Antibody Fv variants against MqsR

The target was the motility quorum-sensing regulator MqsR from Chromatiales.

Target sequence: MVSNERFASACRDTPSYALSRVIELAKTGRVRYAGSRVQRDVENLAYRPEDVHRCLASLNACHFHRSEQYEPSGPWFDVYHVRYAGPADAVDELYVKLKLGPNCLVVVLASFHRER

Starting Fv, numbered sequentially along each chain: VH: EVQLLESGGGLVQPGGSLRLSCAASGFTFSSYAMSWVRQAPGKGLEWVSSISPFGGFTYYADSVKGRFTISRDNSKNTLYLQMNSLRAEDTAVYYCARYGGYLGGPKITLPVWGQGTTVTVSS VL: QAVLTQPASLSASPGASASLTCTLRSGISVGRFPIYWYQQKPGSPPQYLLRYYSDSDKQQGSGVPSRFSGSKDASANAGILLISGLQSEDEADYYCMILYGNRRVFGGGTKLTVL

Predicted complex (target, then binder):
């Protein structure tokens, strides 16, 4: 399970997942939250599901921060820093962490929040 | 030409404060994450702090967390380091450094460095 | 134990090769990390040389001569900076770096002397 805990992890500066596939899945609403913490963070932003999807669909290469792996044989997660004009009339700077699920059929959103 | 110029170093007593500045030119400042790295006399490099291109995410070495604050003003192309509760072990040359480009290079590298500004913390 | 360990000094002759090691702490596998290398001459700021993750994922810094190259020795759990055709201007301090969690961690540095 991917958690918000920080411990010894590997990092690299190239994406593990094709951004075009992430965008395609986001545009069709194929996004799953990895856990209740993600759901809570989205609600704290006052974002609707379409805000999350639109934000993910707006990603480009300049938003990519790094790819992270938390366990030696575990999945890699791509981290993006992205700005999005949310419903509260403010531009949010968001920390977005994601992977693709099996067969690249769904975006698994592991983090979606602004700096706390 | 890409340039980073640090200023604000000096002599300060333990417990004092200083604010370092780094003036950037020759590139689109708001497109790049920035860092402070320090080097104590005769010692190696120590990463101090990093900040995202728009300032929303900041990171600190454990040795400075709670005492130092990194910030940036993208309208002035300037990076800052507010240093409070200074200690003798904070004595170092402080370098401003820019991370790699958002489109053409690795974002973890530090390809551009300033000349540094010296901070001396002494009674 | 330090996250990255470098020998304090290394000497080599002009025209020879120097192999500078950057060993990761036990429990941290070199295969999982890009290794970043920096050169620092006396009185000057560090300069980025190159990074190496794998043969298919590596980058030479702008203007850095091709005689500088990176690699890894998995059995030694180490990143390697190879400097071939050593010249007197290669005499400098060399630092490796990784991103470990959210922290940039530098090695202690190696002073390379060209005799």
């Amino acid at each position: 399970m991917v958690s918000n805990e920080r411990f010894a992890s590997a990092c690299r500066d190239t994406p593990s997942y094709a951004l075009s596939r992430v965008i395609e899945l986001a545009k069709t609403g194929r996004v799953r939250y990895a856990g209740s913490r993600v759901q809570r963070d989205v609600e704290n932003l006052a974002y609707r599901p379409e805000d999350v999807h639109r934000c993910l669909a707006s990603l480009n290469a300049c938003h990519f921060h790094r790819s992270e792996q938390y366990e030696p044989s575990g999945p890699w997660f791509d981290v993006y820093h992205v700005r999005y004009a949310g419903p509260a009339d403010a531009v949010d700077e968001l920390y977005v962490k994601l992977k693709l699920g099996p067969n690249c059929l769904v975006v698994v959103l592991a983090s979606f929040h602004r700096e706390r | 030409e890409v340039q980073l110029l640090e200023s604000g170093g000096g002599l300060v007593q333990p417990g004092g404060s200083l604010r370092l500045s780094c003036a950037a030119s020759g590139f689109t400042f708001s497109s790049y994450a920035m860092s402070w790295v320090r080097q104590a006399p005769g010692k190696g490099l120590e990463w101090v702090s990093s900040i995202s291109p728009f300032g929303g995410f900041t990171y600190y070495a454990d040795s400075v967390k709670g005492r130092f604050t990194i910030s940036r003003d993208n309208s002035k192309n300037t990076l800052y380091l507010q240093m409070n509760s200074l200690r003798a072990e904070d004595t170092a040359v402080y370098y401003c450094a820019r991370y790699g480009g958002y489109l053409g290079g690795p974002k973890i590298t530090l390809p551009v460095w300033g000349q540094g500004t010296t901070v001396t913390v002494s009674s | 134990q330090a996250v990255l360990t470098q020998p304090a000094s290394l000497s080599a002759s002009p025209g020879a090769s120097a192999s500078l090691t950057c060993t990761l702490r036990s429990g941290i596998s070199v295969g999982r990390f890009p290794i970043y290398w920096y050169q620092q001459k006396p009185g000057s700021p560090p300069q980025y040389l190159l990074r190496y993750y794998s043969d298919s994922d590596k980058q030479q810094g702008s203007g850095v001569p091709s005689r500088f190259s990176g690699s890894k020795d998995a059995s030694a759990n180490a990143g390697i900076l190879l400097i071939s055709g050593l010249q007197s201007e290669d005499e400098a301090d060399y630092y490796c770096m990784i991103l470990y969690g959210n922290r940039r961690v530098f090695g202690g540095g190696t002073k390379l002397t060209v005799l």

Every structure and binding outcome here was computed, and none was measured.

1. The first variant combined heavy Y102D with light P34L and L99Y, and it was predicted to bind worse than the start. Light Pro34 had rested against target Arg12, light Leu99 against target Cys11 and Arg66, and heavy Tyr102 had only grazed the surface. The variant could not be placed reliably, so the cause stayed unclear.

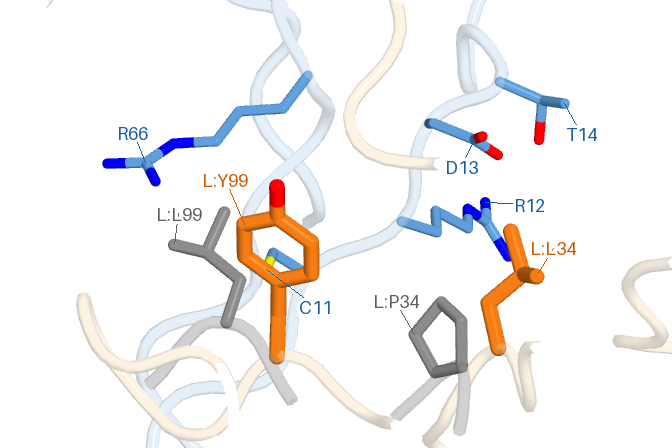
Light P34L and L99Y are shown near target Arg12 and Arg66, with old side chains gray, new ones orange and target residues blue. In every panel, a dashed line is a polar contact in that particular model; the text follows the consensus of the predictions, so the two can differ.

2. Heavy G56H was also predicted to bind worse than the start. The glycine backbone had hydrogen-bonded to target Glu93. No dependable structure emerged, but a bulky histidine may have been hard to accommodate in this loop.

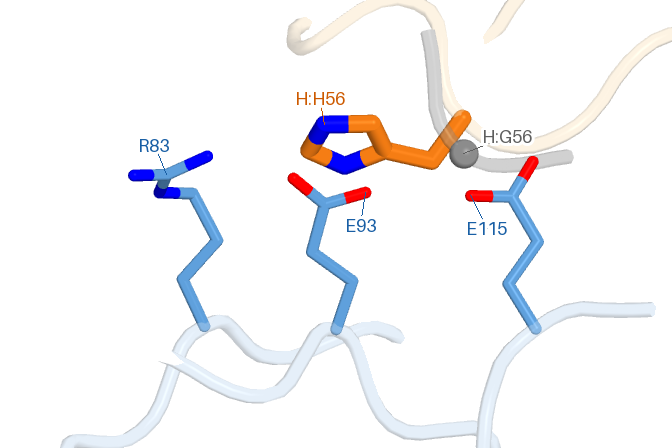
Heavy G56H is shown beside target Arg83, Glu93 and Glu115.

3. With heavy Y59E and G101Q plus light P34D, the Fv was predicted to bind far better and became the current lead. Heavy Glu59 formed a salt bridge with target Arg66, where tyrosine had made little contact, and light Asp34 turned packing against target Arg12 into another. Heavy Gln101 newly reached target Cys62. Pairing acids with arginines plausibly helped, although the three substitutions shared the credit.

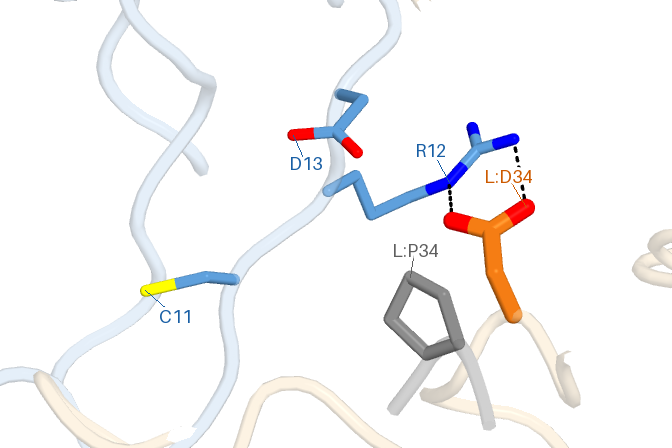
Light P34D is shown with target Cys11, Arg12 and Asp13.

4. Heavy P106G was predicted to bind better still and was carried forward. This CDR-H3 proline had only brushed target Thr14, and glycine made no lasting contact. The Fv shifted, however, bringing heavy Pro53 and Phe54 against target Cys62, perhaps because the loop had become more flexible.

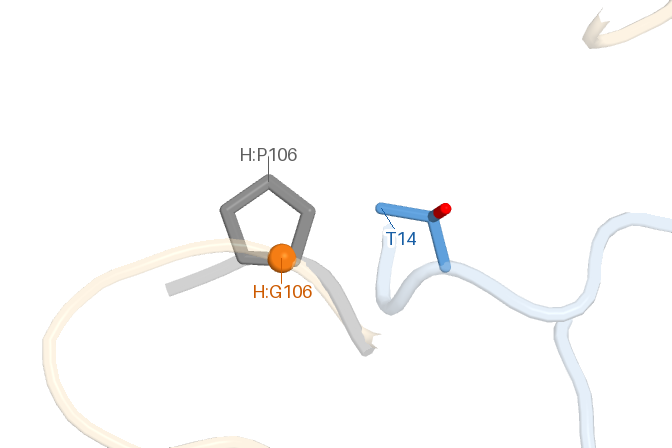
Heavy P106G is shown near target Thr14, with the old binder overlaid on the new pose.

5. The reversal heavy E59Y was predicted to bind worse than the current lead. Tyrosine packed against and hydrogen-bonded to target His65 and His81, but the salt bridge to target Arg66 disappeared. In this pose, the charge pair seemed the more valuable interaction.

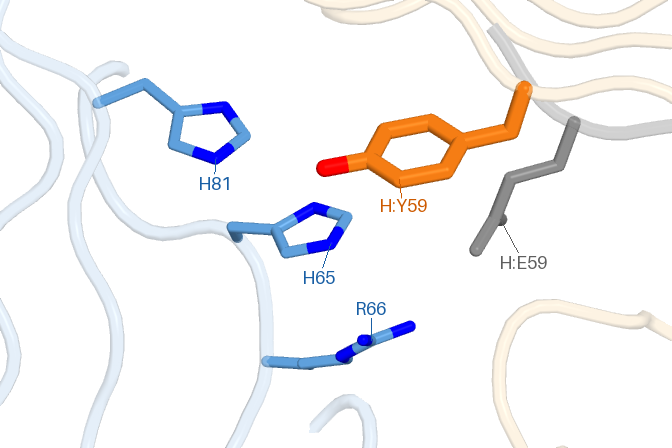
Heavy E59Y is shown among target His65, Arg66 and His81.

6. Next came heavy S31D and T109F with light D34E, a variant predicted to bind worse. Heavy position 31 remained peripheral, while heavy Phe109 lost threonine's hydrogen bond to target Asp13. Light Glu34 kept the bridge to target Arg12 and added hydrogen bonds, but its longer side chain brought negative charge near that same Asp13. Either the lost bond or repulsion could have contributed.

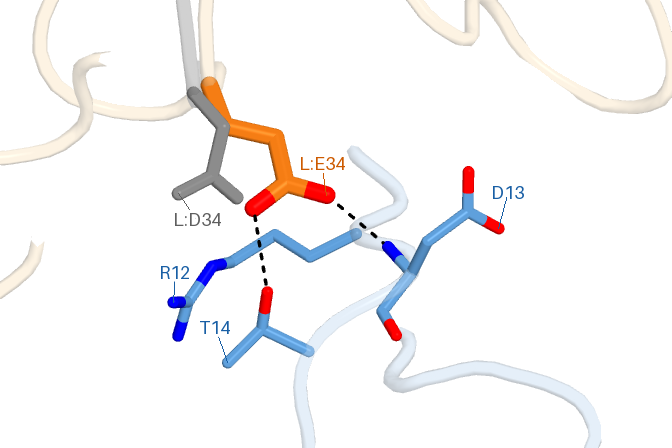
Light D34E is shown beside target Arg12, Asp13 and Thr14.

7. Predicted binding worsened with heavy F54M. The CDR-H2 phenylalanine had lain against target Cys62 and Arg83, whereas methionine found no stable partner. A flat, rigid ring apparently suited that surface better than a flexible chain.

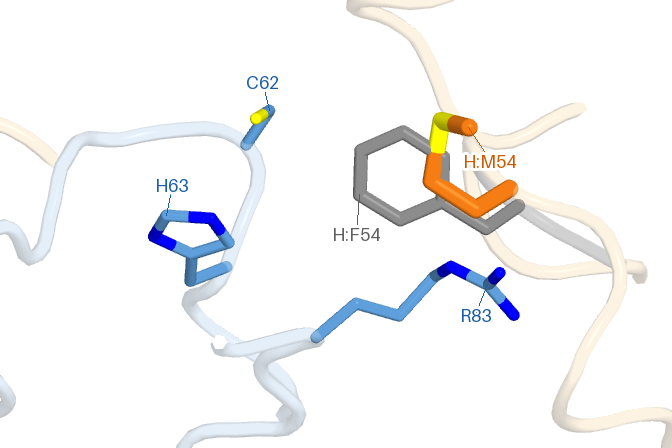
Heavy F54M is shown with target Cys62, His63 and Arg83.

8. Heavy F57N, in the same loop, was likewise predicted to bind worse. Both side chains packed against target His81, so the contacts did not explain the difference.

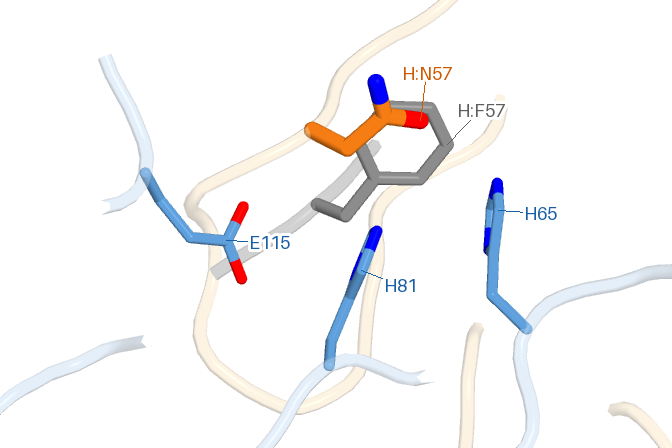
Heavy F57N is shown near target His65, His81 and Glu115.

9. Pairing heavy P53R with light R104S gave a variant predicted to bind far worse. Heavy Pro53 had sat against target Cys62, and light Arg104 had formed a salt bridge with target Asp13. Losing either might have mattered, but the new complex was too uncertain to interpret.

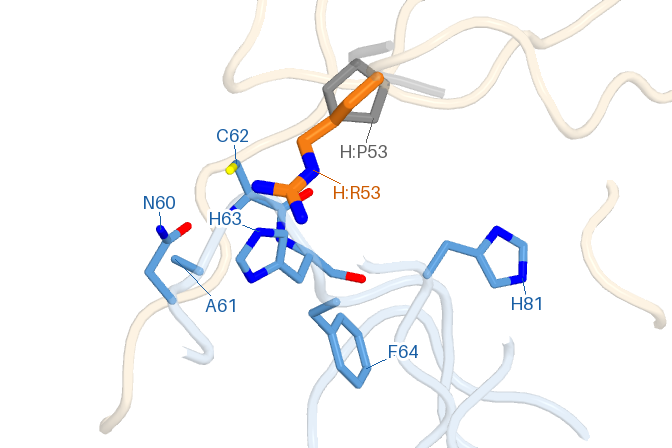
Heavy P53R is shown near target Cys62, His63 and His81, with the variant overlaid on the earlier pose.

10. Heavy F54W and E59Y together were predicted to bind worse. In a shifted pose, tryptophan spread across target His63, Val82, Arg83 and Glu93, leaving Cys62, while heavy Tyr59 again traded target Arg66 for His65 and His81. Since E59Y alone had already been unfavorable, tryptophan's own effect remained unresolved.

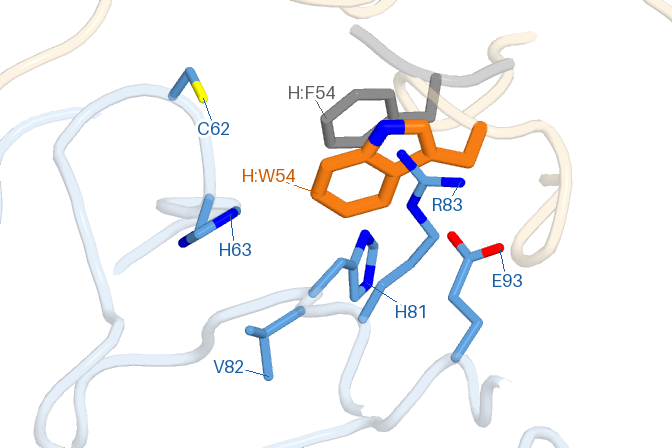
Heavy F54W is shown among target Cys62, His63, Val82, Arg83 and Glu93.

11. The variant with heavy Q101G and L110P was predicted to bind better and became the current lead. Heavy Gln101 had touched target Ala61, but neither new residue held a contact, nor had heavy Leu110. The Fv moved: heavy Pro53 and Phe54 left target Cys62 for His81, and heavy Ser52 gained a hydrogen bond to target Glu115. The pair probably acted indirectly, through the shape of CDR-H3.

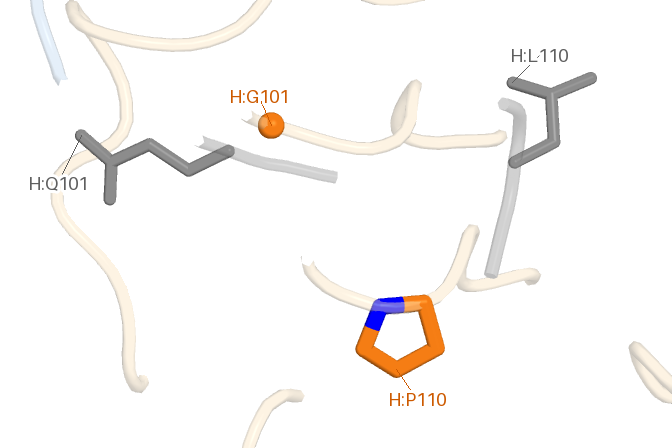
Heavy Q101G and L110P are shown with the old binder overlaid on the new pose and no target residue close enough to draw.

12. Heavy S52N was predicted to bind worse than this lead. Asparagine lost serine's hydrogen bond to target Glu115, and neighboring heavy Pro53 and Phe54 lost packing contacts. The larger side chain may have unseated the loop.

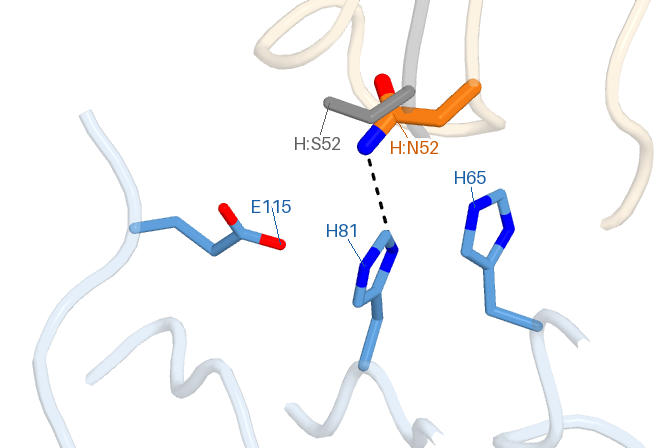
Heavy S52N is shown beside target His65, His81 and Glu115.

13. With heavy F54K and G55K plus light G101V, predicted binding was far worse. Heavy Phe54 had contacted target His81, Val82, Arg83, Glu93 and Glu115, and the backbone at heavy positions 54 to 56 had hydrogen-bonded to that Glu115. All of this vanished as the pose shifted, while light Val101 preserved the backbone bond to target Ser9. Disruption of CDR-H2 therefore seemed the likelier cause.

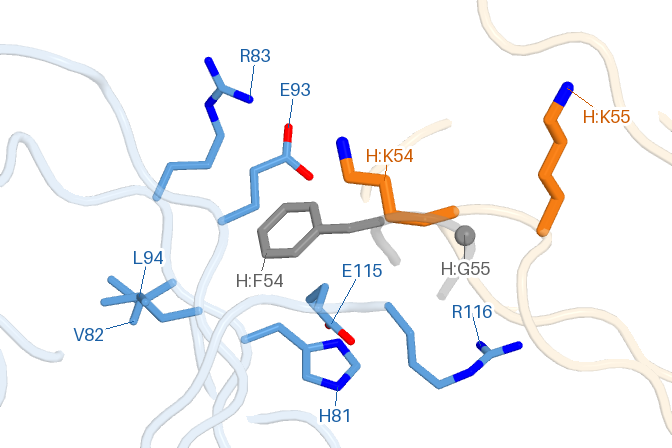
Heavy F54K and G55K are shown with target His81, Val82, Arg83, Glu93 and Glu115.

14. Heavy P53K and E59Y with light G101S left predicted binding about the same, and the current lead stayed. Heavy Lys53 retained packing against target His81 and added a hydrogen bond to the target Cys62 backbone, while light Ser101 moved its backbone bond from target Ser9 to Ala8. Heavy Tyr59 packed against target Phe7, which glutamate, no longer bridged to Arg66, had merely skimmed. These gains may have offset hydrogen bonds lost elsewhere to target Glu115 and Arg66.

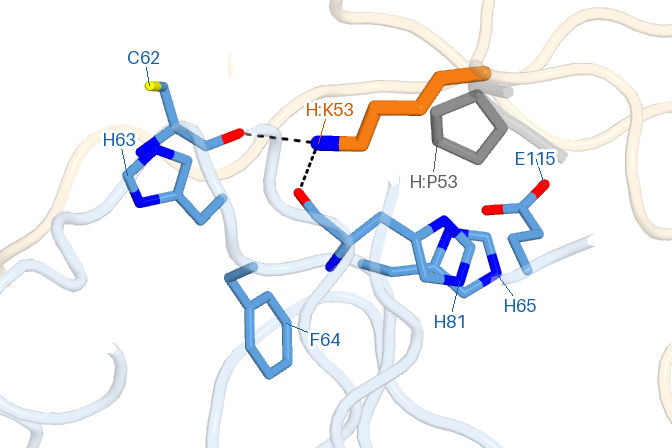
Heavy P53K is shown near target Cys62, His81 and Glu115.

The best design overall was variant 11, which differed from the start by heavy Y59E, P106G and L110P and light P34D. It was predicted to bind far better than the start, with a confidently modelled interface.

Final sequence: VH: EVQLLESGGGLVQPGGSLRLSCAASGFTFSSYAMSWVRQAPGKGLEWVSSISPFGGFTEYADSVKGRFTISRDNSKNTLYLQMNSLRAEDTAVYYCARYGGYLGGGKITPPVWGQGTTVTVSS VL: QAVLTQPASLSASPGASASLTCTLRSGISVGRFDIYWYQQKPGSPPQYLLRYYSDSDKQQGSGVPSRFSGSKDASANAGILLISGLQSEDEADYYCMILYGNRRVFGGGTKLTVL

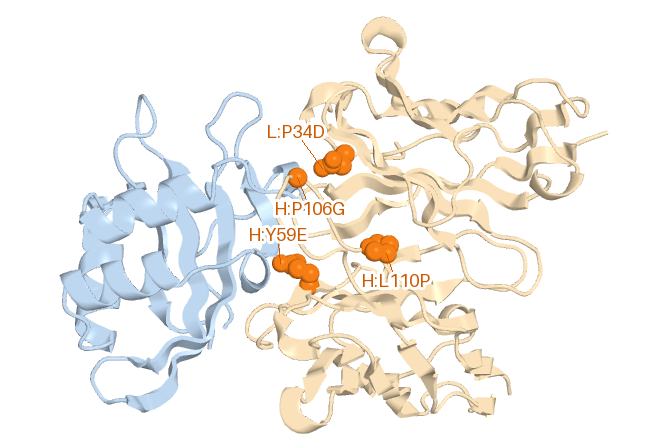
The whole final complex is shown with the target pale blue, the binder pale orange and side chains that differ from the start as orange spheres.

Taken together, the predictions favored a light chain fitted to target Ser9 through Asp13. Acidic light Asp34 and Asp57 paired with target Arg12, light Tyr53 and Leu99 packed against it, and light Tyr36 hydrogen-bonded to target Asp13. In the heavy chain, they favored aromatic residues at 54 and 57, with small Ser52, Gly55 and Gly56 hydrogen-bonding to target Glu115. Heavy Tyr102 covered target Thr14, Pro15, Ala61 and Phe64, while heavy Gly106 and the Gly101 and Pro110 pair seemed to help through loop shape. Glutamate at heavy 59 was preferred while it reached target Arg66, but showed no clear advantage afterward.

The predictions argued against larger side chains at heavy 52 and 56 and against removing the rings at heavy 54 and 57. More tentatively, because these substitutions came in combination, they disfavored lysines at heavy 54 and 55 and a longer acid at light 34, close to target Asp13.